# Editing a minibinder against a FAS1-like dehydratase domain

The target is a bacterial FAS1-like dehydratase domain-containing protein. Its site combines a helical surface, proline-bearing loops and the edge of a strand.

Target sequence: MATQVEFNRSLLGQPLPAGTFTVSKEGILAFCRAVGETNPLYTDEEWARRQGHPTLLAPPTYPNLFIRHLGRPEVLSVPVRQRMHAGQAVEPLRPIYAGDTLSATTRLKDVYTKTGRTGTMAFIVWETTFTNQRGEEVARVRESFMARL

Starting minibinder, 74 residues: MSEEDAEFSPEELIRRMEKIVNGEDEENDEDLRRFLRSLRETHKGIEAYWRARGGKFVPVRKEFDVDTGELIVR

Here is the predicted structure of the unmutated complex.
């Protein structure tokens, strides 16, 4: 049996607006320092422009910073004792530039459980599509949580 | 610990990631550590994938599973 926890099944696959986020040069540069990224496309605006880009690029994983700030409804119909990050993924689709405004649309992709001697864990999978101010999808980001029941 | 640690803005997440990389993290938030670790590893996986292909921008999905420590191409 695939699911042993009650959850709001109407959310499965439903696109939900989840916020709008600005990509800043300062944020890109700080992110690069934190992850050890040295590619001048992401660290040197003048270099990026000489390579034919309109401005500094964000690393393809930059939108993943925003998933901690998404507006998402409660999924499980019962209180959870603990919720923890279980994994994340990104599919980069198009370049992201400093100055872009990214609109997030998120979808509940899956809910499943694993049961053992110590109890039942629920796993909740969200997928978020980021779309720039020109209407282009730039990334799809997946995040998984585990919740102790 | 500052008030910014409690809000988890993108800027604060970046600052916390820098602390973790530098071995200076004093935060006891296991959920946040798991998130930041997985973000860093996902980034490294994407970058390595593209570097191996001459630095070309190609669509690829990389997923980091915090519990197994595996980086998966999907």
């Amino acid at each position: 049996m695939a699911t042993q926890v009650e959850f709001n099944r109407s959310l499965l696959g439903q696109p939900l607006p989840a916020g709008t986020f600005t990509v800043s040069k300062e944020g890109i540069l700080a992110f690069c320092r934190a992850v050890g990224e040295t590619n001048p496309l992401y660290t040197d605006e003048e270099w990026a422009r000489r390579q034919g880009h309109p401005t500094l690029l964000a690393p393809p994983t930059y939108p993943n910073l925003f998933i901690r700030h998404l507006g998402r409804p409660e999924v499980l119909s019962v209180p959870v004792r603990q919720r923890m990050h279980a994994g994340q993924a990104v599919e980069p689709l198009r370049p992201i530039y400093a100055g872009d405004t990214l609109s997030a649309t998120t979808r509940l992709k899956d809910v499943y459980t694993k049961t053992g001697r110590t109890g039942t864990m629920a796993f909740i999978v969200w997928e978020t599509t980021f779309t720039n101010q020109r209407g282009e999808e730039v990334a799809r980001v997946r995040e998984s949580f585990m919740a102790r029941l | 610990m500052s008030e910014e640690d409690a809000e988890f803005s993108p800027e604060e997440l970046i600052r916390r990631m820098e602390k973790i990389v530098n071995g200076e993290d004093e935060e006891n938030d296991e959920d946040l550590r798991r998130f930041l670790r997985s973000l860093r590893e996902t980034h490294k996986g994407i970058e390595a994938y593209w570097r191996a292909r001459g630095g070309k921008f190609v669509p690829v999905r990389k997923e980091f599973d915090v519990d197994t420590g595996e980086l998966i191409v999907r």

The binder's first helix lies against target Ala30, Phe31, Ala34 and Leu65. Its second runs from target Met84 and His85 past Thr61 to Pro60, and its strand pairs with the target backbone at Gln88 and Val90. All structures and binding outcomes here are computed, and none has been measured.

Each candidate is made from, and compared with, the best design so far, called the template. Edited residues are always the binder's.

## Candidate 1: Leu18, Asp30, Ala60

The model suggests that leucine in place of Glu18, aspartate in place of Glu30 and alanine in place of Val60 likely leave binding unchanged. Leu18 trades a salt bridge with target Arg33 for packing, Asp30 still meets target Met84, and position 60 remains peripheral. The starting design stays the template.

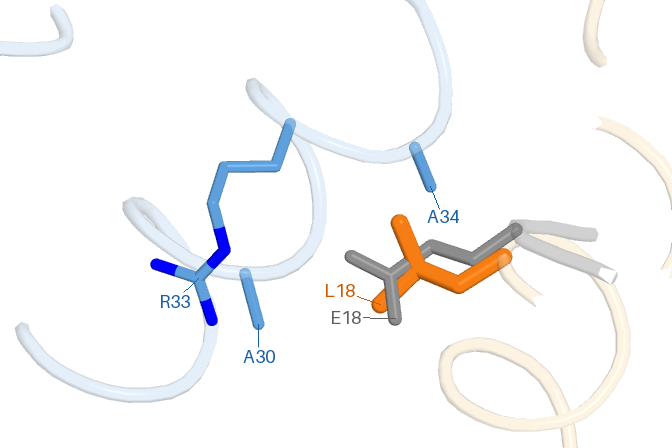
Leucine (orange) in place of Glu18 (gray), with target Ala30, Arg33 and Ala34 (blue). Dashes in these pictures mark polar contacts in a single prediction; only those that persist from model to model count as bonds in the text.

## Candidate 2: Asn7, Tyr14, Gln57

With asparagine in place of Glu7, tyrosine in place of Ile14 and glutamine in place of Phe57, one would expect binding about as tight as the template's. Tyr14 leaves target Phe31 but reaches Gly27 and hydrogen-bonds to Tyr62. Gln57 exchanges packing along target Pro92 to Arg94 for a hydrogen bond to Tyr42, while Asn7 has no lasting partner. Gains may offset losses, and the edits are not kept.

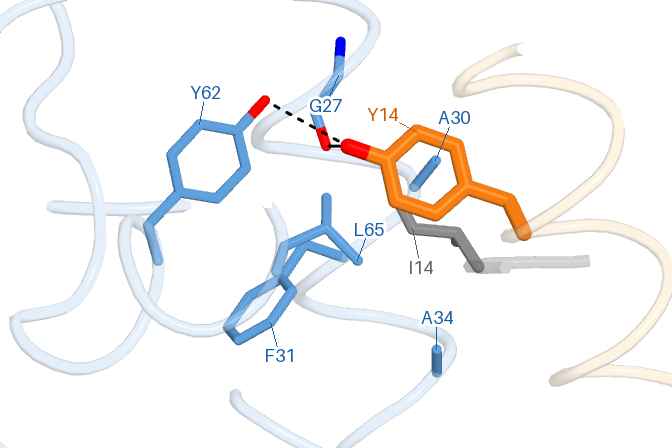
Tyrosine in place of Ile14, with target Gly27, Phe31, Tyr62 and Leu65.

## Candidate 3: Asp7, Tyr35, Gln38

The binder takes aspartate in place of Glu7, tyrosine in place of Phe35 and glutamine in place of Ser38, and its predicted affinity falls. Tyr35 retains only target Arg68, position 38 loses its hydrogen bonds to target His85 and Gln88, and the binder shifts. Asp7 is marginal, so the larger side chains may be crowding the second helix away. The template stands.

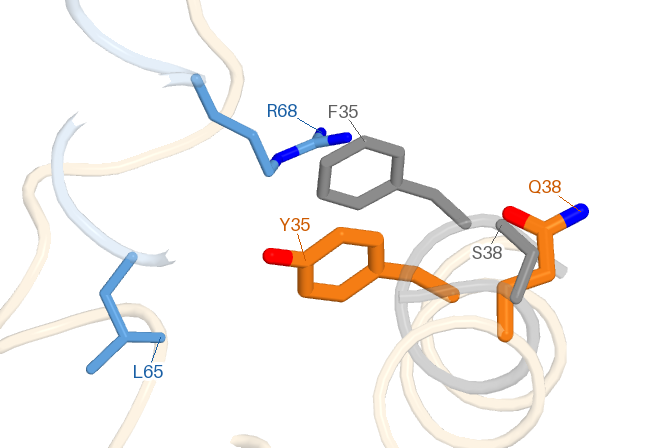
Tyrosine in place of Phe35 and glutamine in place of Ser38 near target Leu65 and Arg68, with the old binder overlaid on the new pose.

## Candidate 4: Ile35, Arg43, Trp59

For isoleucine in place of Phe35, arginine in place of His43 and tryptophan in place of Pro59, the model reports severely impaired binding. The binder can no longer be placed reliably. In the template, His43 fits among target Val35, Glu37 and Thr61, where arginine may be too long, but no single edit can be blamed. All are dropped.

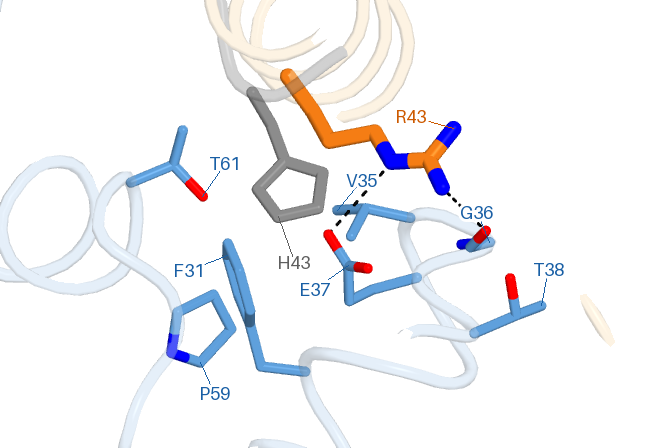
Arginine in place of His43, with target Val35, Glu37 and Thr61.

## Candidate 5: Gln43

The variant with glutamine in place of His43 is predicted to outperform the template. Gln43 preserves the hydrogen bonds to target Glu37 and Thr61, adds one to the Thr61 backbone and rests against Pro60. Binder Arg40 also engages target Ala34 and Val35, although binder Phe35 and Leu39 lose touch with target Gln88. A flexible amide plausibly reaches these polar partners better than a ring does. This becomes the template.

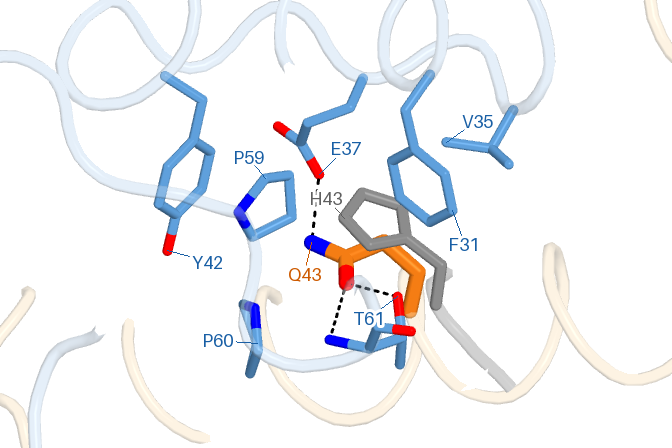
Glutamine in place of His43, with target Glu37, Pro60 and Thr61.

## Candidate 6: Glu40, Pro61, Ser63

Introduced together, glutamate in place of Arg40, proline in place of Arg61 and serine in place of Glu63 compromise the computed affinity. Position 40 loses its hydrogen bond to target Ala34, Ser63 leaves target Ala89, and the strand unpairs from target Gln88 and Val90. Proline, which lacks an amide hydrogen and constrains the backbone, is a plausible cause of the unpairing. Nothing carries forward.

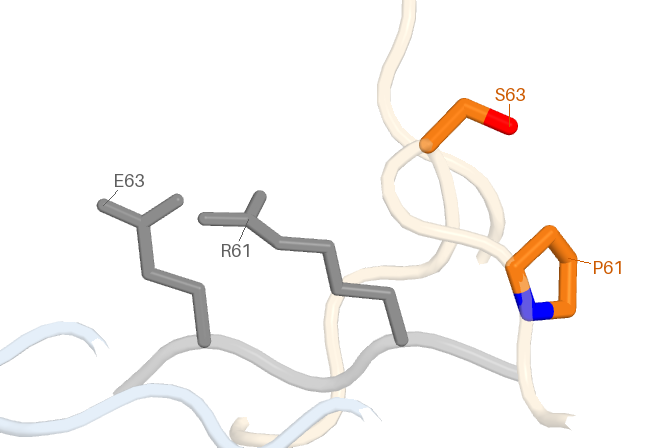
Proline in place of Arg61 and serine in place of Glu63, with the old binder overlaid on the new pose.

## Candidate 7: Leu46, Asp50, Met57

According to the model, leucine in place of Ile46, aspartate in place of Trp50 and methionine in place of Phe57 likely diminish binding. Trp50 covers target Pro60 and Pro92, whereas Asp50 finds no stable contact. Leu46 loses target Val90, and Met57 withdraws from target Leu93 to Pro95. This proline-rich patch appears to prefer broad nonpolar cover. The template is retained.

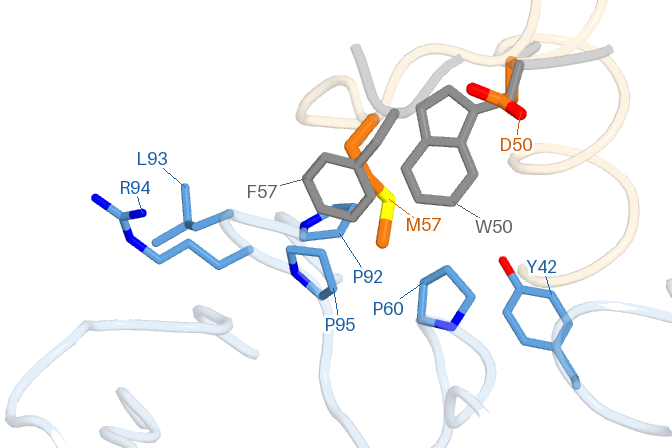
Methionine in place of Phe57 and aspartate in place of Trp50, with target Pro60 and Pro92 to Pro95.

## Candidate 8: Thr9

One would expect the variant with threonine in place of Ser9 to bind about as tightly as the template. Either loop residue only grazes target His69, so the extra methyl group seems to have little to do. The edit is not adopted.

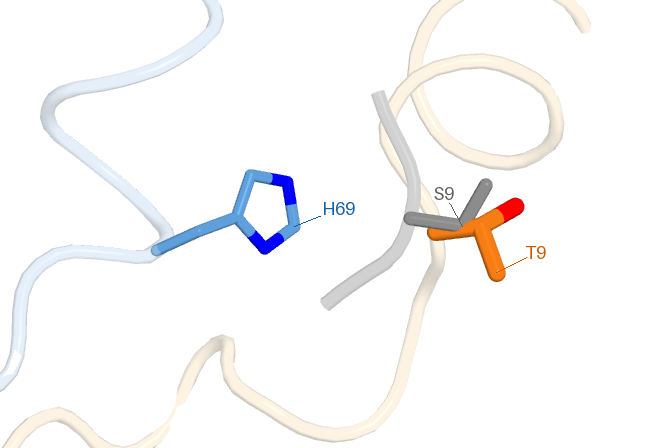
Threonine in place of Ser9, with target His69.

## Candidate 9: Tyr61

The binder receives tyrosine in place of Arg61, and its modelled affinity holds steady. Arg61 lies against target Glu91 but near the like charge of Arg142. Tyr61 instead hydrogen-bonds to target Arg142 and touches Ala89. Relief from repulsion may be balanced by losing the acidic neighbor. The template keeps arginine.

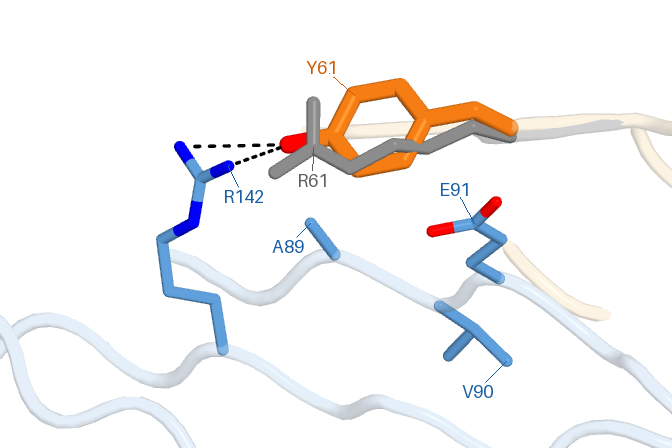
Tyrosine in place of Arg61, with target Ala89, Glu91 and Arg142.

## Candidate 10: Leu18

For leucine in place of Glu18 alone, the model returns improved binding. The salt bridge to target Arg33 gives way to packing against Arg33 and Ala34, and binder Val21 joins in on that alanine. Its methyl group and the arginine's aliphatic stem seem to suit a nonpolar partner. In candidate 1, the companion edits or the earlier template may mask this benefit. Leu18 joins Gln43 in the template.

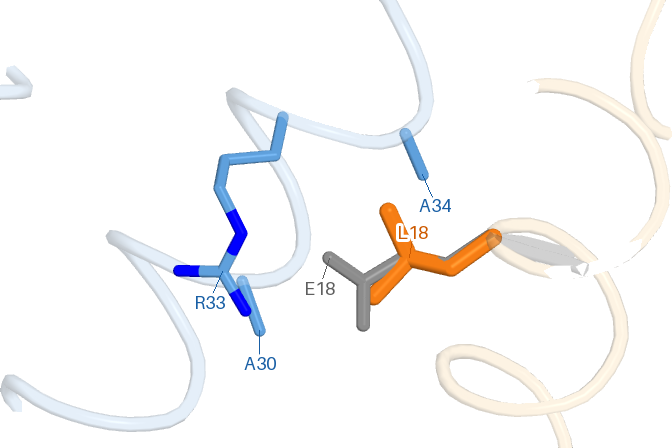
Leucine in place of Glu18, with target Ala30, Arg33 and Ala34.

## Candidate 11: Phe18, Lys61, Val63

With phenylalanine in place of Leu18, lysine in place of Arg61 and valine in place of Glu63, the binder is predicted to perform worse than the template. Phe18 and Val63 keep their predecessors' partners, but binder Val21 and Arg40 lose target Ala34, perhaps displaced by the bulky ring. Lys61 leaves target Glu91 while staying near the positive Arg142. The edits are set aside.

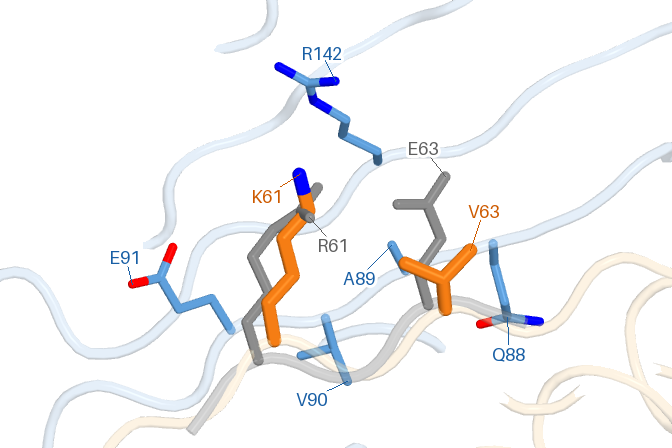
Lysine in place of Arg61 and valine in place of Glu63, with target Ala89, Glu91 and Arg142.

## Candidate 12: Leu3, Leu42, Phe61

Leucine in place of Glu3, leucine in place of Thr42 and phenylalanine in place of Arg61 conserve the predicted affinity. Leu3 reaches target Arg72 and Pro73, Leu42 moves from target Thr61 and Val90 to Gln88 and Ala89, and Phe61 spans target Ala89, Glu91 and Arg142. The added packing brings no evident advantage, and the template stays.

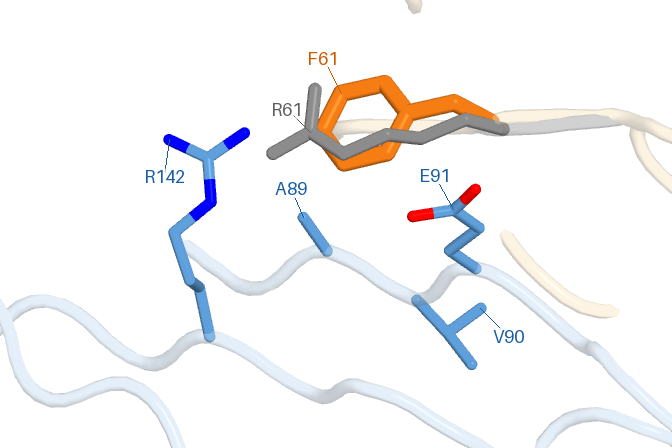
Phenylalanine in place of Arg61, with target Ala89, Glu91 and Arg142.

## Candidate 13: Val17

By the model's account, valine in place of Met17 likely weakens binding. Both residues touch target Ala34, so the contacts do not explain the result. Valine's shorter reach or lower helix propensity may matter. Met17 stays.

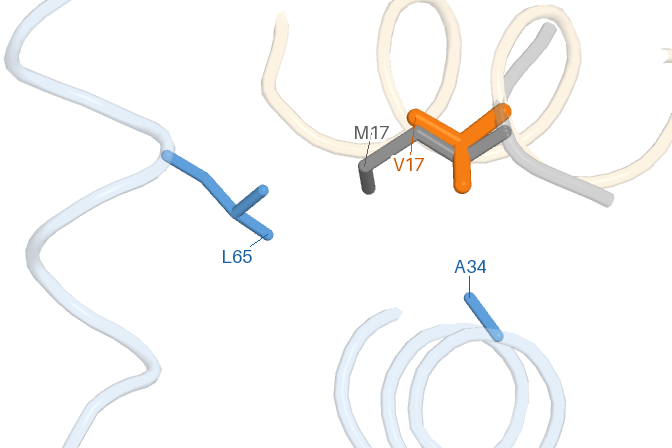
Valine in place of Met17, with target Ala34 and Leu65.

## Candidate 14: Leu35, Tyr47, Arg62

One would expect weaker binding with leucine in place of Phe35, tyrosine in place of Glu47 and arginine in place of Lys62. Leu35 loses target Ile67, and Tyr47 exchanges hydrogen bonds to target Asn39 and Tyr42 for one to Glu37. Its ring reaches target Pro60, possibly displacing binder Gln43, which loses that proline and the target Thr61 backbone. Arg62 maintains strand pairing. None is kept.

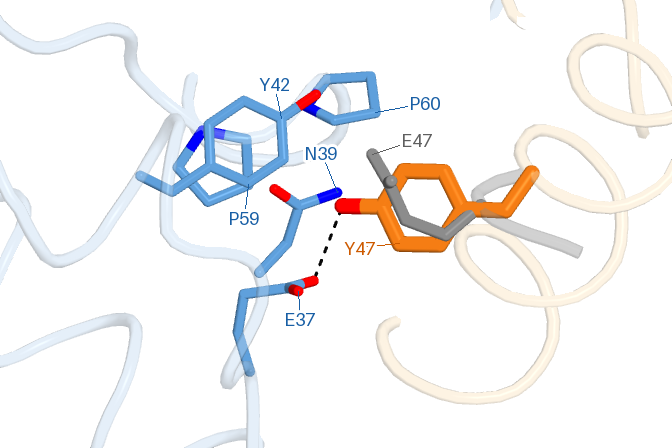
Tyrosine in place of Glu47, with target Glu37, Asn39, Tyr42 and Pro60.

## Candidate 15: Gln8

The binder is modified with glutamine in place of Phe8, and its computed affinity stays level. This loop position hydrogen-bonds to target His69 through its backbone, which presumably makes the ring dispensable. The template is unchanged.

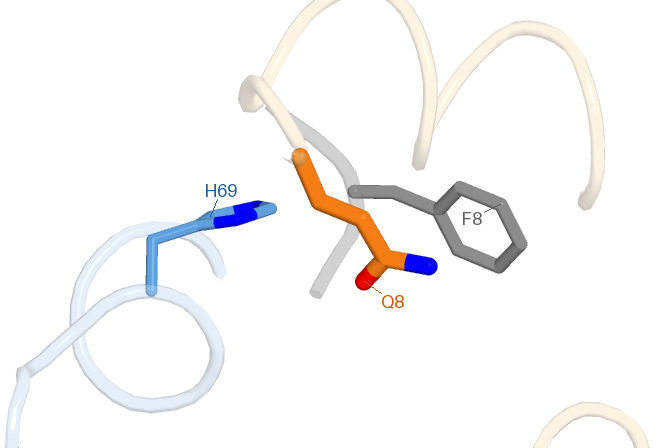
Glutamine in place of Phe8, with target His69.

## Candidate 16: Glu8

For glutamate in place of Phe8, the model gives essentially unaltered binding. The backbone hydrogen bond persists and Glu8 also leans on target His69, again suggesting that side-chain identity matters little here. Phe8 remains.

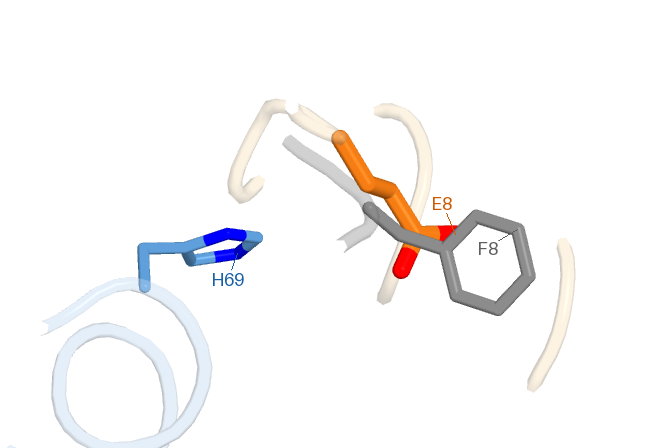
Glutamate in place of Phe8, with target His69.

## Candidate 17: Asp3, Arg39, Phe47

The variant with aspartate in place of Glu3, arginine in place of Leu39 and phenylalanine in place of Glu47 is predicted to perform far worse than the template. No dependable bound structure emerges. Arg39 would bring charge to where leucine meets target Phe31, Val35 and Asn64, and the Phe47 side chain cannot hydrogen-bond to target Asn39 and Tyr42. Either could contribute, and all the edits are discarded.

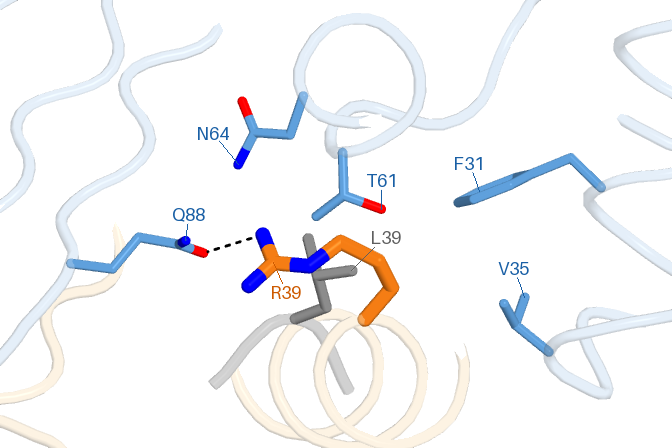
Arginine in place of Leu39, with target Phe31, Val35 and Asn64.

## Candidate 18: Glu43, Val62, Ala66

Glutamate in place of Gln43, valine in place of Lys62 and alanine in place of Val66 improve the predicted affinity. Glu43 keeps the hydrogen bonds to target Thr61 but loses the one to Glu37, now a like-charged neighbor. Val62 and Ala66 preserve backbone pairing with target Val90 and Ala86, and binder Thr42 gains a hydrogen bond to target Gln88. The carboxylate may be a stronger acceptor, or valine may steady the strand, but the effects are not separated. All three edits are kept.

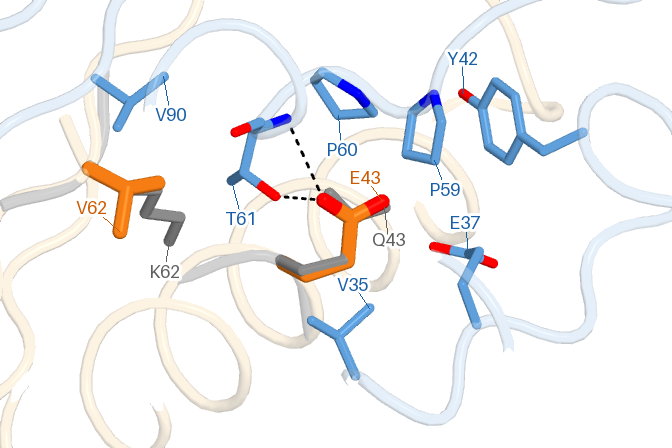
Glutamate in place of Gln43 and valine in place of Lys62, with target Glu37, Pro60, Thr61 and Val90.

## The resulting design

Candidate 18 is the best overall, with predicted binding far better than the starting design's. It carries Leu18, Glu43, Val62 and Ala66.

Final sequence: MSEEDAEFSPEELIRRMLKIVNGEDEENDEDLRRFLRSLRETEKGIEAYWRARGGKFVPVRVEFDADTGELIVR

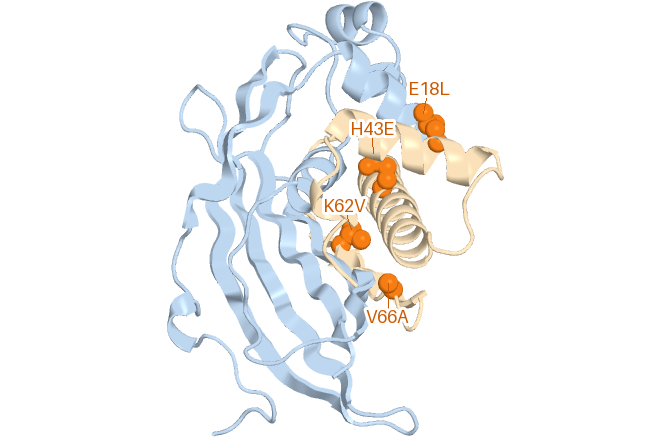
The final complex, with the target pale blue, the binder pale orange and side chains that differ from the start as orange spheres.

## What this target wants from a binder

On the first helix, the predictions favor nonpolar side chains facing target Arg33 and Ala34, with methionine over valine at 17 and leucine over glutamate at 18.

On the second helix, they favor glutamine over histidine at 43, or glutamate alongside Val62 and Ala66, hydrogen-bonding to the side chain and backbone of target Thr61. Grouped edits suggest keeping aromatic Phe35 and small Ser38 by target His85, nonpolar Leu39 against target Phe31, and polar Glu47 by target Asn39 and Tyr42. They also support hydrophobic cover from Ile46, Trp50 and Phe57 over the patch around target Pro60 and Pro92.

Binder positions 62, 64 and 66 contribute backbone pairing with target Val90, Gln88 and Ala86. Positions 8 and 9 tolerate the edits tried, and 61 accepts aromatic rings.

The predictions disfavor combinations that put proline in the strand, arginine at 39 or 43, larger residues at 35 and 38, an aromatic ring at 47 or aspartate at 50.